# Antibody mutations against a cupredoxin domain-containing protein

The target was a cupredoxin domain-containing protein from Alphaproteobacteria.

Target sequence: MAFGVCAAWAADTVTVSQSRRVFDPPQIDIVRGTTVRFVNDDGRLLHQVYTSSPTFSFDSGEQKPGATVEARFDKPGTFTVLCGIHPKMRLSVTVR

Starting heavy chain (HC) and light chain (LC), each numbered sequentially: VH: EVQLQQSGAELVRPGALVKLSCKASGFNIFGFTIHWVKQRPEQGLELIGWIIVGAGNAIYDPKFQDKASITADTSSNTAYLQLSSLTSEDTAVYYCARLSSRSYDYWGQGTTLTVSS VL: DIKMTQSPSSMSASLGESVTITCKASRDISDYLSWYQQKPWKSPKTLIYYADKLQDGVPSRFSGSGSGQDYSLTISSLESDDTATYYCLQYDEFPWTFGSGTKLELK

This is the structural model for those sequences.
């Protein structure tokens, strides 16, 4: 393919489930440009997936049961992803 | 030492608007979640909502969706609660609190708001 | 919204006694329950988080127990300084909701 386009890969997409008040898997290792899909698989619970750091922040707001929220991780480092409703919920995202 | 210093007591008329402040010292509020809690003697404690500072979003208990606005200013290390269309039902003590992964680890001293004609 | 039924609403007790305060949630809250102490003219202070975990700096005579819908705070060896109002909070289902409080007075 002559374009070598940054958009040529179908976007590495990694899915993380929010079920039983945990992120599953609880840690992921990804490369820059990966999109993470957060799926609220907790039948009746509202979640709020977020990270807040100097280089990258996102916040889903209210994440209703069944909702999918996507975030693209473009910066290298380790990010702690949390739930604004359930403070014990923690996901470690390492970005290469 | 970590502290949350709230603004002084307010006496306001019905229909007015007020903005209460919660200044942090001993830590940078960027990256923390600040909650606002209302307390009336007969109704006890009620969550108003919170802001995740740095991400910029605020979440509100539906009862306060049309009453409250929660913001933060990282340059002044301060969170704010704005209350609009004040009525006697808004007469209360208002607390800010910092959320940790466990629970609220620090509380402000409270601000008394009195709405009287 | 989850209703938190806290009881009793008030109580008196003697120094050295043990007392138990209860909160019942209208649904299972999976141990997402905390207990707060509020002394007169003061802001609340966390005692217990996640149903039974003792907050740093809180004396071990405070203990939390329970699961599912039924939770308790026990204060053993009561001291005069324990005169306060005690609140539970569920933080499993949004919106977070407090119990109505238990006012404890020492005789």
């Amino acid at each position: 393919m002559a374009f070598g386009v940054c958009a040529a890969w179908a976007a590495d997409t990694v899915t993380v489930s929010q079920s039983r008040r945990v992120f599953d898997p609880p840690q992921i290792d990804i490369v820059r440009g990966t999109t993470v899909r957060f799926v609220n698989d907790d039948g009746r619970l509202l979640h709020q997936v977020y990270t807040s750091s100097p280089t990258f922040s996102f916040d889903s707001g209210e994440q209703k049961p069944g909702a999918t929220v996507e975030a693209r991780f473009d910066k290298p480092g380790t990010f702690t992803v949390l739930c604004g409703i359930h403070p014990k919920m923690r996901l470690s995202v390492t970005v290469r | 030492e970590v502290q949350l210093q709230q603004s002084g007591a307010e006496l306001v008329r019905p229909g007015a608007l007020v903005k209460l402040s919660c200044k942090a010292s001993g830590f940078n509020i960027f990256g923390f979640t600040i909650h606002w809690v209302k307390q009336r003697p007969e109704q006890g404690l009620e969550l108003i909502g919170w802001i995740i500072v740095g991400a910029g979003n605020a979440i509100y208990d539906p009862k306060f969706q049309d009453k409250a606005s929660i913001t933060a200013d990282t340059s002044s290390n301060t969170a704010y609660l704005q209350l609009s269309s004040l009525t006697s039902e808004d007469t209360a003590v208002y607390y800010c609190a910092r959320l940790s992964s466990r629970s609220y680890d620090y509380w402000g001293q409270g601000t008394t708001l009195t709405v009287s004609s | 919204d989850i209703k938190m039924t806290q009881s009793p609403s008030s109580m008196s007790a003697s120094l050295g006694e043990s007392v138990t305060i209860t909160c019942k949630a209208s649904r299972d809250i999976s141990d997402y329950l905390s207990w707060y102490q509020q002394k007169p003219w003061k802001s609340p202070k966390t005692l217990i988080y996640y149903a039974d975990k003792l907050q740093d700096g809180v004396p071990s005579r405070f203990s939390g127990s329970g699961s599912g819908q039924d939770y308790s705070l026990t204060i053993s060896s009561l001291e005069s300084d324990d005169t306060a109002t005690y609140y539970c909070l569920q933080y499993d289902e949004f919106p977070w909701t407090f119990g109505s409080g238990t006012k404890l007075e020492l005789k």

Every structure here, and every gain, loss or neutral effect, is a computational estimate rather than a measurement.

## HC threonine 33 to glutamate, LC tyrosine 32 to tryptophan, LC tyrosine 91 to arginine

Predicted binding was greatly reduced. In the starting design, HC Thr33 had grazed target Tyr50, LC Tyr32 had rested on target Arg21 and His86, and LC Tyr91 on target Pro87. The variant could not be placed reliably, leaving the cause unresolved.

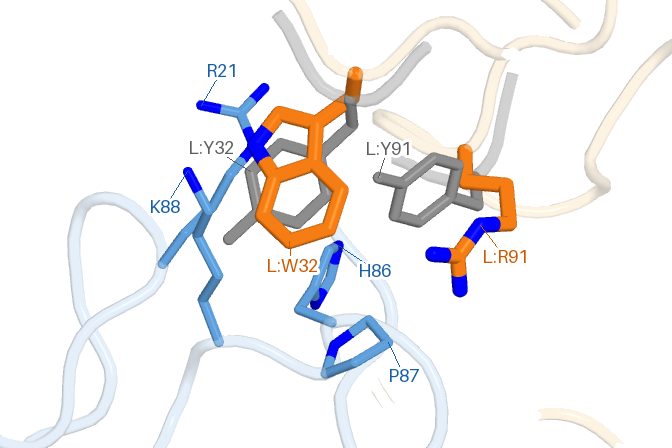
LC Tyr32 to Trp and Tyr91 to Arg near target Arg21, His86, Pro87 and Lys88, with old side chains gray, new ones orange and target residues blue. Throughout, dashed lines are the polar contacts of just the one model drawn; the text follows the consensus of the predictions, so the two can differ.

## HC threonine 33 to glutamine, HC serine 101 to isoleucine, LC serine 30 to tyrosine

Predicted binding was essentially unchanged, and the mutations were dropped. HC Gln33 hydrogen-bonded to the backbone of target Gly84, while HC Ile101 stayed peripheral. LC Tyr30 lay against target Arg21 without the serine's hydrogen bond. HC Trp50 and Leu99 lost packing on target Gly84 and Pro87, respectively, so gains and losses may have cancelled.

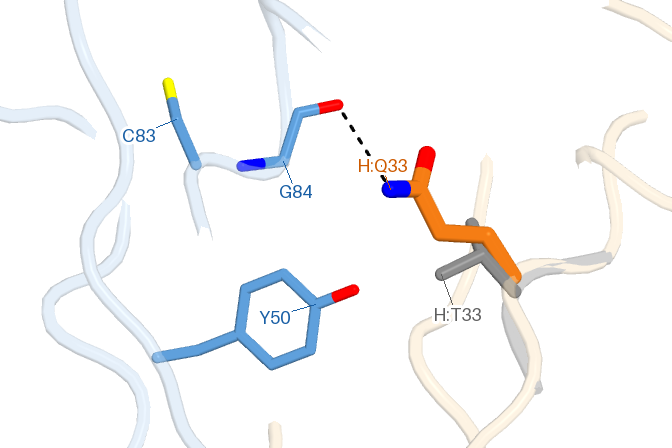
HC Thr33 to Gln, with target Tyr50, Cys83 and Gly84.

## HC isoleucine 52 to leucine

The calculation strongly disfavored this variant. HC Ile52, in CDR-H2, had sat against Tyr50 on a target strand, and with leucine no dependable pose emerged. The two side chains are isomers, which suggests that isoleucine's branch next to the backbone mattered more than hydrophobicity alone.

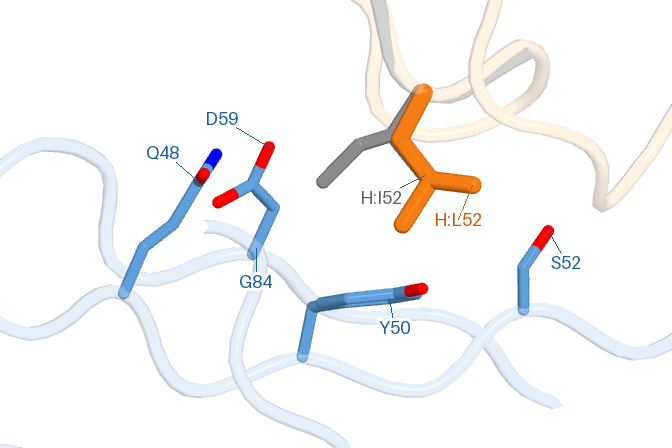
HC Ile52 to Leu, overlaid on the earlier pose, with target Gln48, Tyr50, Ser52, Asp59 and Gly84.

## HC glycine 31 to lysine, LC tyrosine 50 to aspartate, LC tyrosine 91 to arginine

This combination was expected to be a much weaker binder. HC Lys31 found no lasting partner. LC Asp50 still touched target Lys88 but lacked the tyrosine's hydrogen bond to its backbone. LC Arg91 stayed on target Pro87, a nonpolar ring that offers a charge little. HC Phe30, Trp50 and Leu99 also lost some packing.

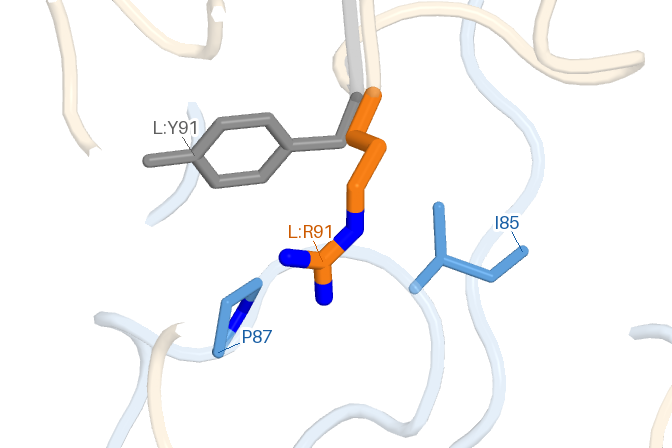
LC Tyr91 to Arg, with target Ile85 and Pro87.

## LC aspartate 92 to tyrosine

Predicted binding was sharply reduced. LC Asp92, in CDR-L3, had formed a salt bridge with target Arg21 and hydrogen-bonded to target His86 through both side chain and backbone. The variant's placement was uncertain, plausibly because a bulky neutral ring cannot stand in for a compact carboxylate.

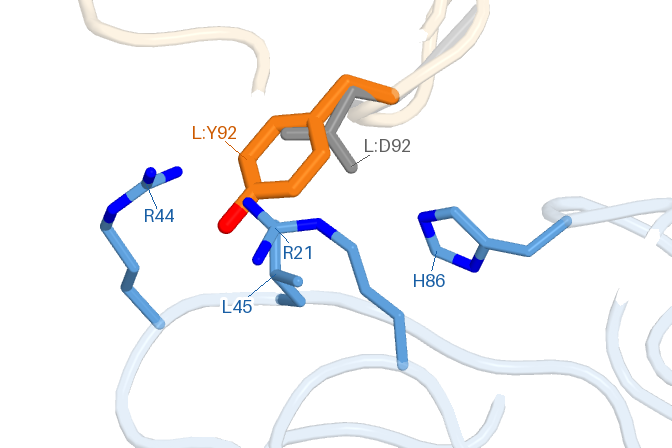
LC Asp92 to Tyr, overlaid on the earlier pose, with target Arg21, Arg44, Leu45 and His86.

## LC aspartate 92 to glutamine

Glutamine was also heavily disfavored by the calculation, and gave no trustworthy pose. It can hydrogen-bond, but it is longer than aspartate and uncharged. Polarity alone was apparently not enough between target Arg21 and His86.

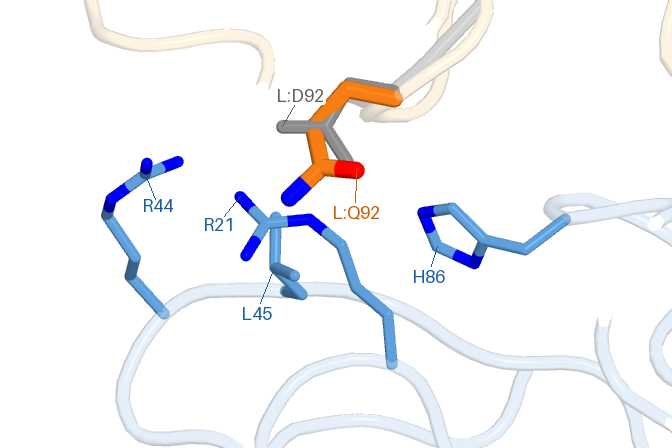
LC Asp92 to Gln, overlaid on the earlier pose, with target Arg21, Arg44, Leu45 and His86.

## HC asparagine 57 to serine, LC serine 30 to tyrosine, LC lysine 53 to asparagine

Predicted binding improved, and this variant became the working design. Where HC Asn57 had only brushed target Asp59, the shorter serine settled against it and formed a hydrogen bond, a natural pairing of hydroxyl and carboxylate. LC Tyr30 again lay on target Arg21, and LC position 53 had no stable contact before or after. The serine is a plausible contributor, but it was never tested alone.

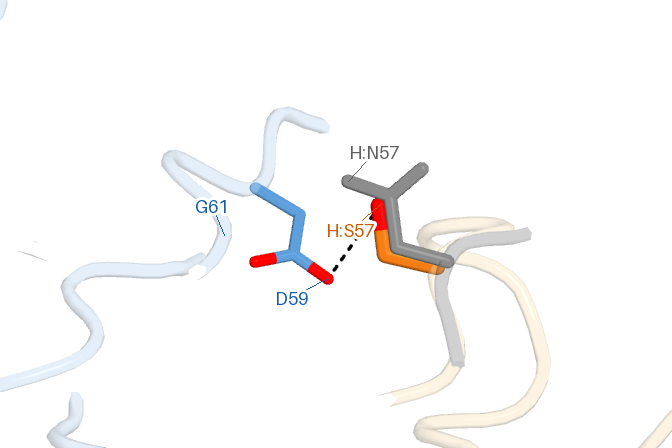
HC Asn57 to Ser, with target Asp59 and Gly61.

## HC isoleucine 52 to leucine, LC arginine 27 to serine, LC phenylalanine 94 to glycine

A far weaker binder was expected, and no convincing complex emerged. Serine removed a possible repulsion between LC Arg27 and target Arg44, but glycine took away the ring that had covered target Ile85. The HC leucine, already damaging on its own, may have been enough to explain the result.

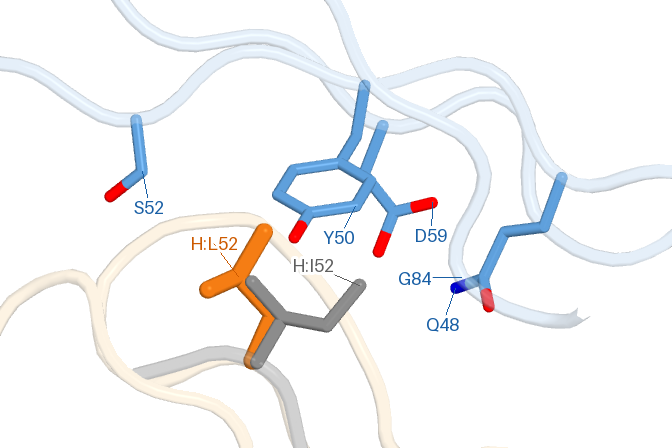
HC Ile52 to Leu, overlaid on the earlier pose, with target Gln48, Tyr50, Ser52, Asp59 and Gly84.

## HC phenylalanine 30 to valine, LC arginine 27 to histidine, LC tyrosine 50 to lysine

The calculation disfavored this set by a wide margin. HC Phe30 had leaned on target Ser53 and Pro54, LC Arg27 had been near target Arg44, and LC Tyr50 had held target Lys88. Valine has less reach, and the new lysine could repel Lys88, but without a reliable pose these remain guesses.

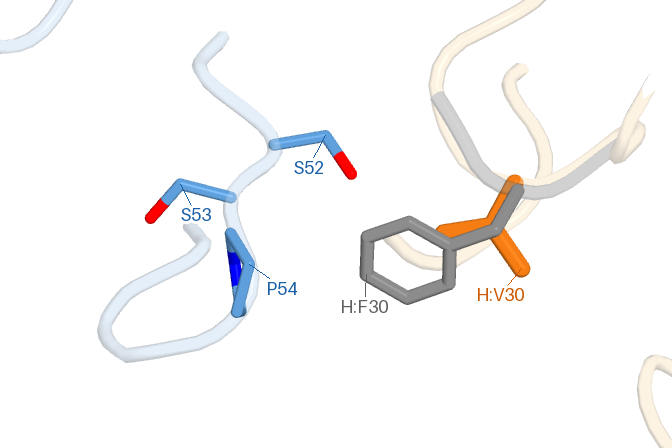
HC Phe30 to Val, with target Ser52, Ser53 and Pro54.

## HC leucine 99 to phenylalanine, LC tyrosine 91 to asparagine, LC phenylalanine 94 to lysine

Predicted binding was much reduced. LC Lys94 kept contact with target Ile85, reached target Leu46 and made a salt bridge with target Glu62. HC Phe99 stayed on target Pro87, but LC Asn91 hardly reached it, and HC Phe30 slipped off target Ser53 and Pro54. The new charge pair apparently could not repay the lost packing.

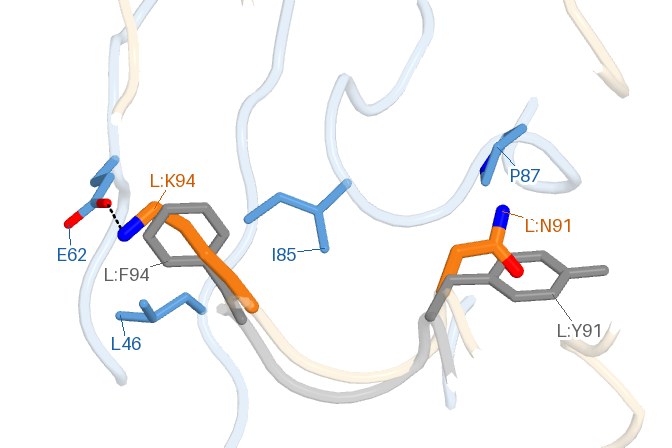
LC Phe94 to Lys and Tyr91 to Asn, with target Leu46, Glu62, Ile85 and Pro87.

## LC tyrosine 50 to serine

This variant was expected to be a weaker binder. In CDR-L2, the tyrosine had lain along target Lys88 and hydrogen-bonded to its backbone, whereas serine scarcely touched it. The hydroxyl probably needed the ring to carry it that far and to supply a packing surface.

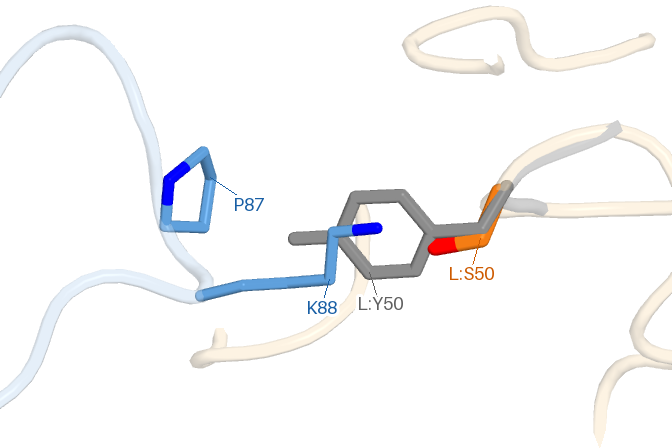
LC Tyr50 to Ser, with target Pro87 and Lys88.

## HC glycine 31 to phenylalanine

The calculation favored this mutation, and it joined the working design. The CDR-H1 glycine had only skimmed target Ser52, while phenylalanine reached target Pro54. Aromatic rings pack well against proline, which probably outweighed losing the HC Val53 backbone hydrogen bond to target Ser52 and the HC Ala55 contact with target Asp59.

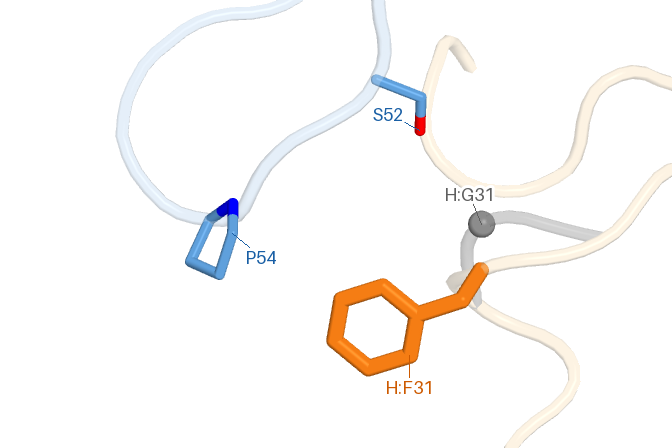
HC Gly31 to Phe, with target Ser52 and Pro54.

## HC phenylalanine 30 to isoleucine, HC threonine 33 to proline, HC alanine 55 to proline

Predicted binding improved, and all three mutations were carried forward. HC Ile30 kept the packing on target Ser53 and Pro54 and added a backbone hydrogen bond to target Ser52, while HC Phe31 gained contact with Ser53. HC Pro55 nestled against target Ser52, Ser57, Phe58 and Asp59, which alanine had only grazed. HC Pro33 remained marginal beside target Tyr50. The prolines may also have stiffened their loops, though no mutation could be credited individually.

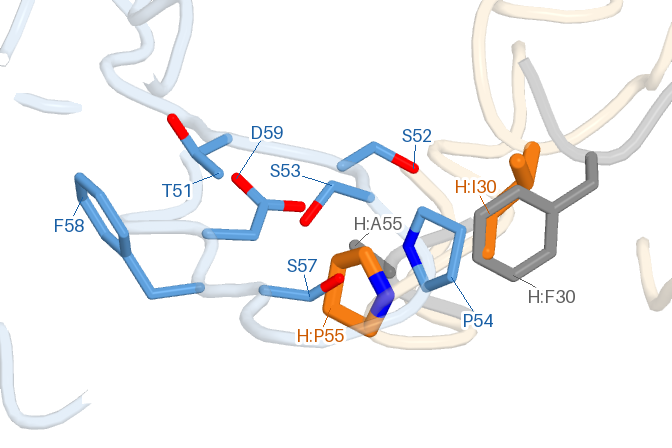
HC Ala55 to Pro and Phe30 to Ile, with target Thr51 through Pro54 and Ser57 through Asp59.

## HC isoleucine 52 to methionine, HC serine 101 to threonine, LC phenylalanine 94 to leucine

This variant was strongly disfavored by the calculation. HC Met52 touched target Gln48 as well as Tyr50, but HC Trp50 lost its hydrogen bond to Gln48. LC Leu94 kept target Ile85 while giving up the phenylalanine's contacts with Leu46 and Glu62. HC Thr101 stayed peripheral. Both hydrophobic replacements may have had the wrong shape.

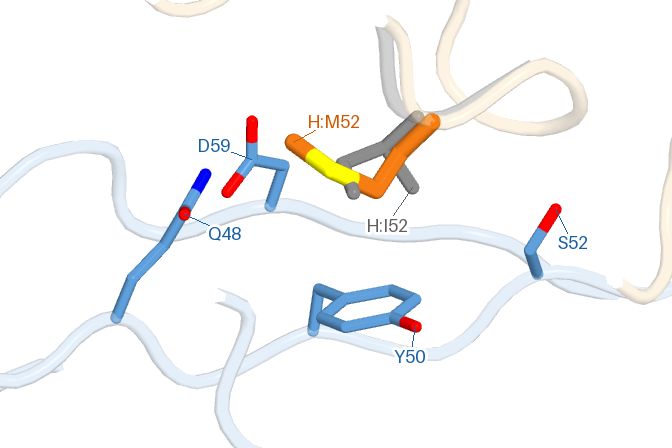
HC Ile52 to Met, with target Gln48, Tyr50, Ser52 and Asp59.

## HC phenylalanine 31 to glutamine, HC isoleucine 52 to leucine, LC aspartate 92 to glutamine

A much weaker binder was expected. HC Gln31 let go of target Ser53 and Pro54. LC Gln92 kept its backbone hydrogen bond to target His86 but lost the side-chain bond and the salt bridge with target Arg21. HC Leu52 still touched target Tyr50 and also reached Asp59, so the contacts did not explain why leucine had fared poorly alone.

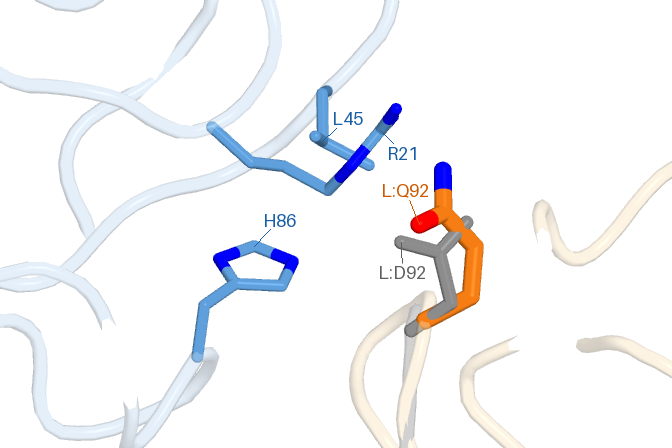
LC Asp92 to Gln, with target Arg21, Leu45 and His86.

## HC isoleucine 30 to valine, LC aspartate 92 to threonine, LC phenylalanine 94 to tryptophan

Predicted binding was greatly reduced. HC Val30 kept the backbone hydrogen bond to target Ser52 but no longer rested on Ser53 and Pro54. LC Thr92 traded the salt bridge with target Arg21 for a hydrogen bond, and held His86 only through its own backbone. LC Trp94 covered target Leu46 and Ile85 but left Glu62. The missing charge was a likely contributor.

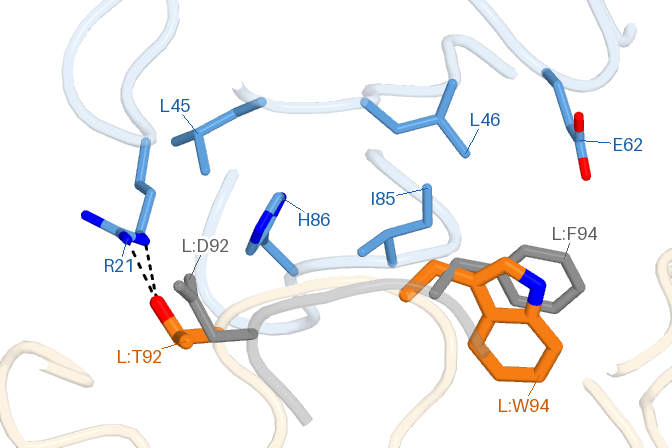
LC Asp92 to Thr and Phe94 to Trp, with target Arg21, Leu45, Leu46, Glu62, Ile85 and His86.

## HC isoleucine 30 to methionine, HC proline 55 to glycine, LC tryptophan 96 to histidine

The calculation strongly disfavored this combination. HC Met30 lost the packing on target Ser53 and Pro54, and HC Gly55 only brushed the surface proline had filled. LC His96 stayed on target Ile85 but lost the tryptophan's hydrogen bond to that residue's backbone and its contact with Pro87. The fit seemed to loosen in several places at once.

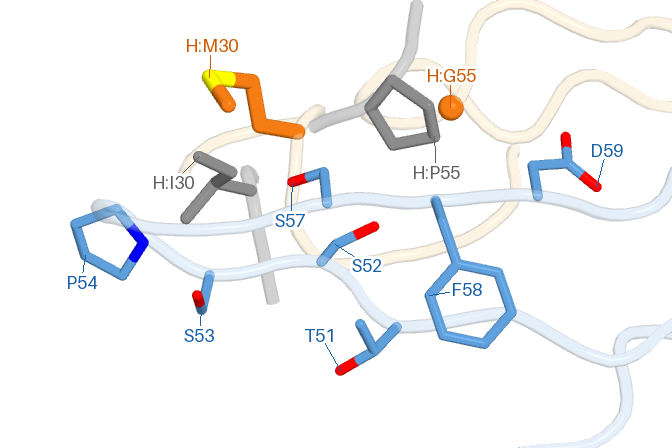
HC Pro55 to Gly and Ile30 to Met, with target Thr51 through Pro54 and Ser57 through Asp59.

## The final design

The best design carried HC Ile30, Phe31, Pro33, Pro55 and Ser57, with LC Tyr30 and Asn53. Its predicted binding was greatly improved over the start, and its interface was modelled with confidence.

Final sequences: VH: EVQLQQSGAELVRPGALVKLSCKASGFNIIFFPIHWVKQRPEQGLELIGWIIVGPGSAIYDPKFQDKASITADTSSNTAYLQLSSLTSEDTAVYYCARLSSRSYDYWGQGTTLTVSS VL: DIKMTQSPSSMSASLGESVTITCKASRDIYDYLSWYQQKPWKSPKTLIYYADNLQDGVPSRFSGSGSGQDYSLTISSLESDDTATYYCLQYDEFPWTFGSGTKLELK

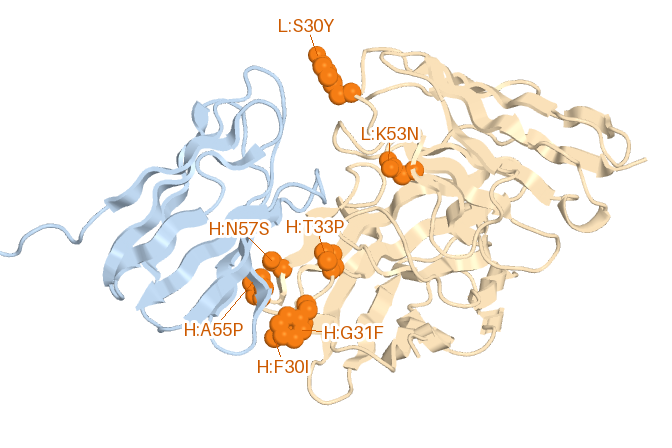
The final complex, with the target pale blue, the binder pale orange and mutated side chains as orange spheres.

## What this target wants from a binder

Along the target's Gly84 to Lys88 loop, the predictions favored large, mostly aromatic side chains: HC Trp50 and Leu99, and LC Tyr32, Tyr50, Tyr91, Phe94 and Trp96. They also favored a short, negative side chain at LC 92, where aspartate engaged target Arg21 and His86.

Across target Gln48 to Asp59, they favored closely fitting nonpolar residues, namely HC Ile30, Phe31, Ile52 and Pro55, with the small hydroxyl of HC Ser57 facing Asp59.

Single mutations gave the firmest guidance: the predictions favored a ring at HC 31 and disfavored leucine at HC 52, neutral replacements for LC Asp92 and shrinking LC Tyr50. Combined variants also argued against putting charges or smaller side chains in place of the interface aromatics on the light chain, even when a new salt bridge appeared.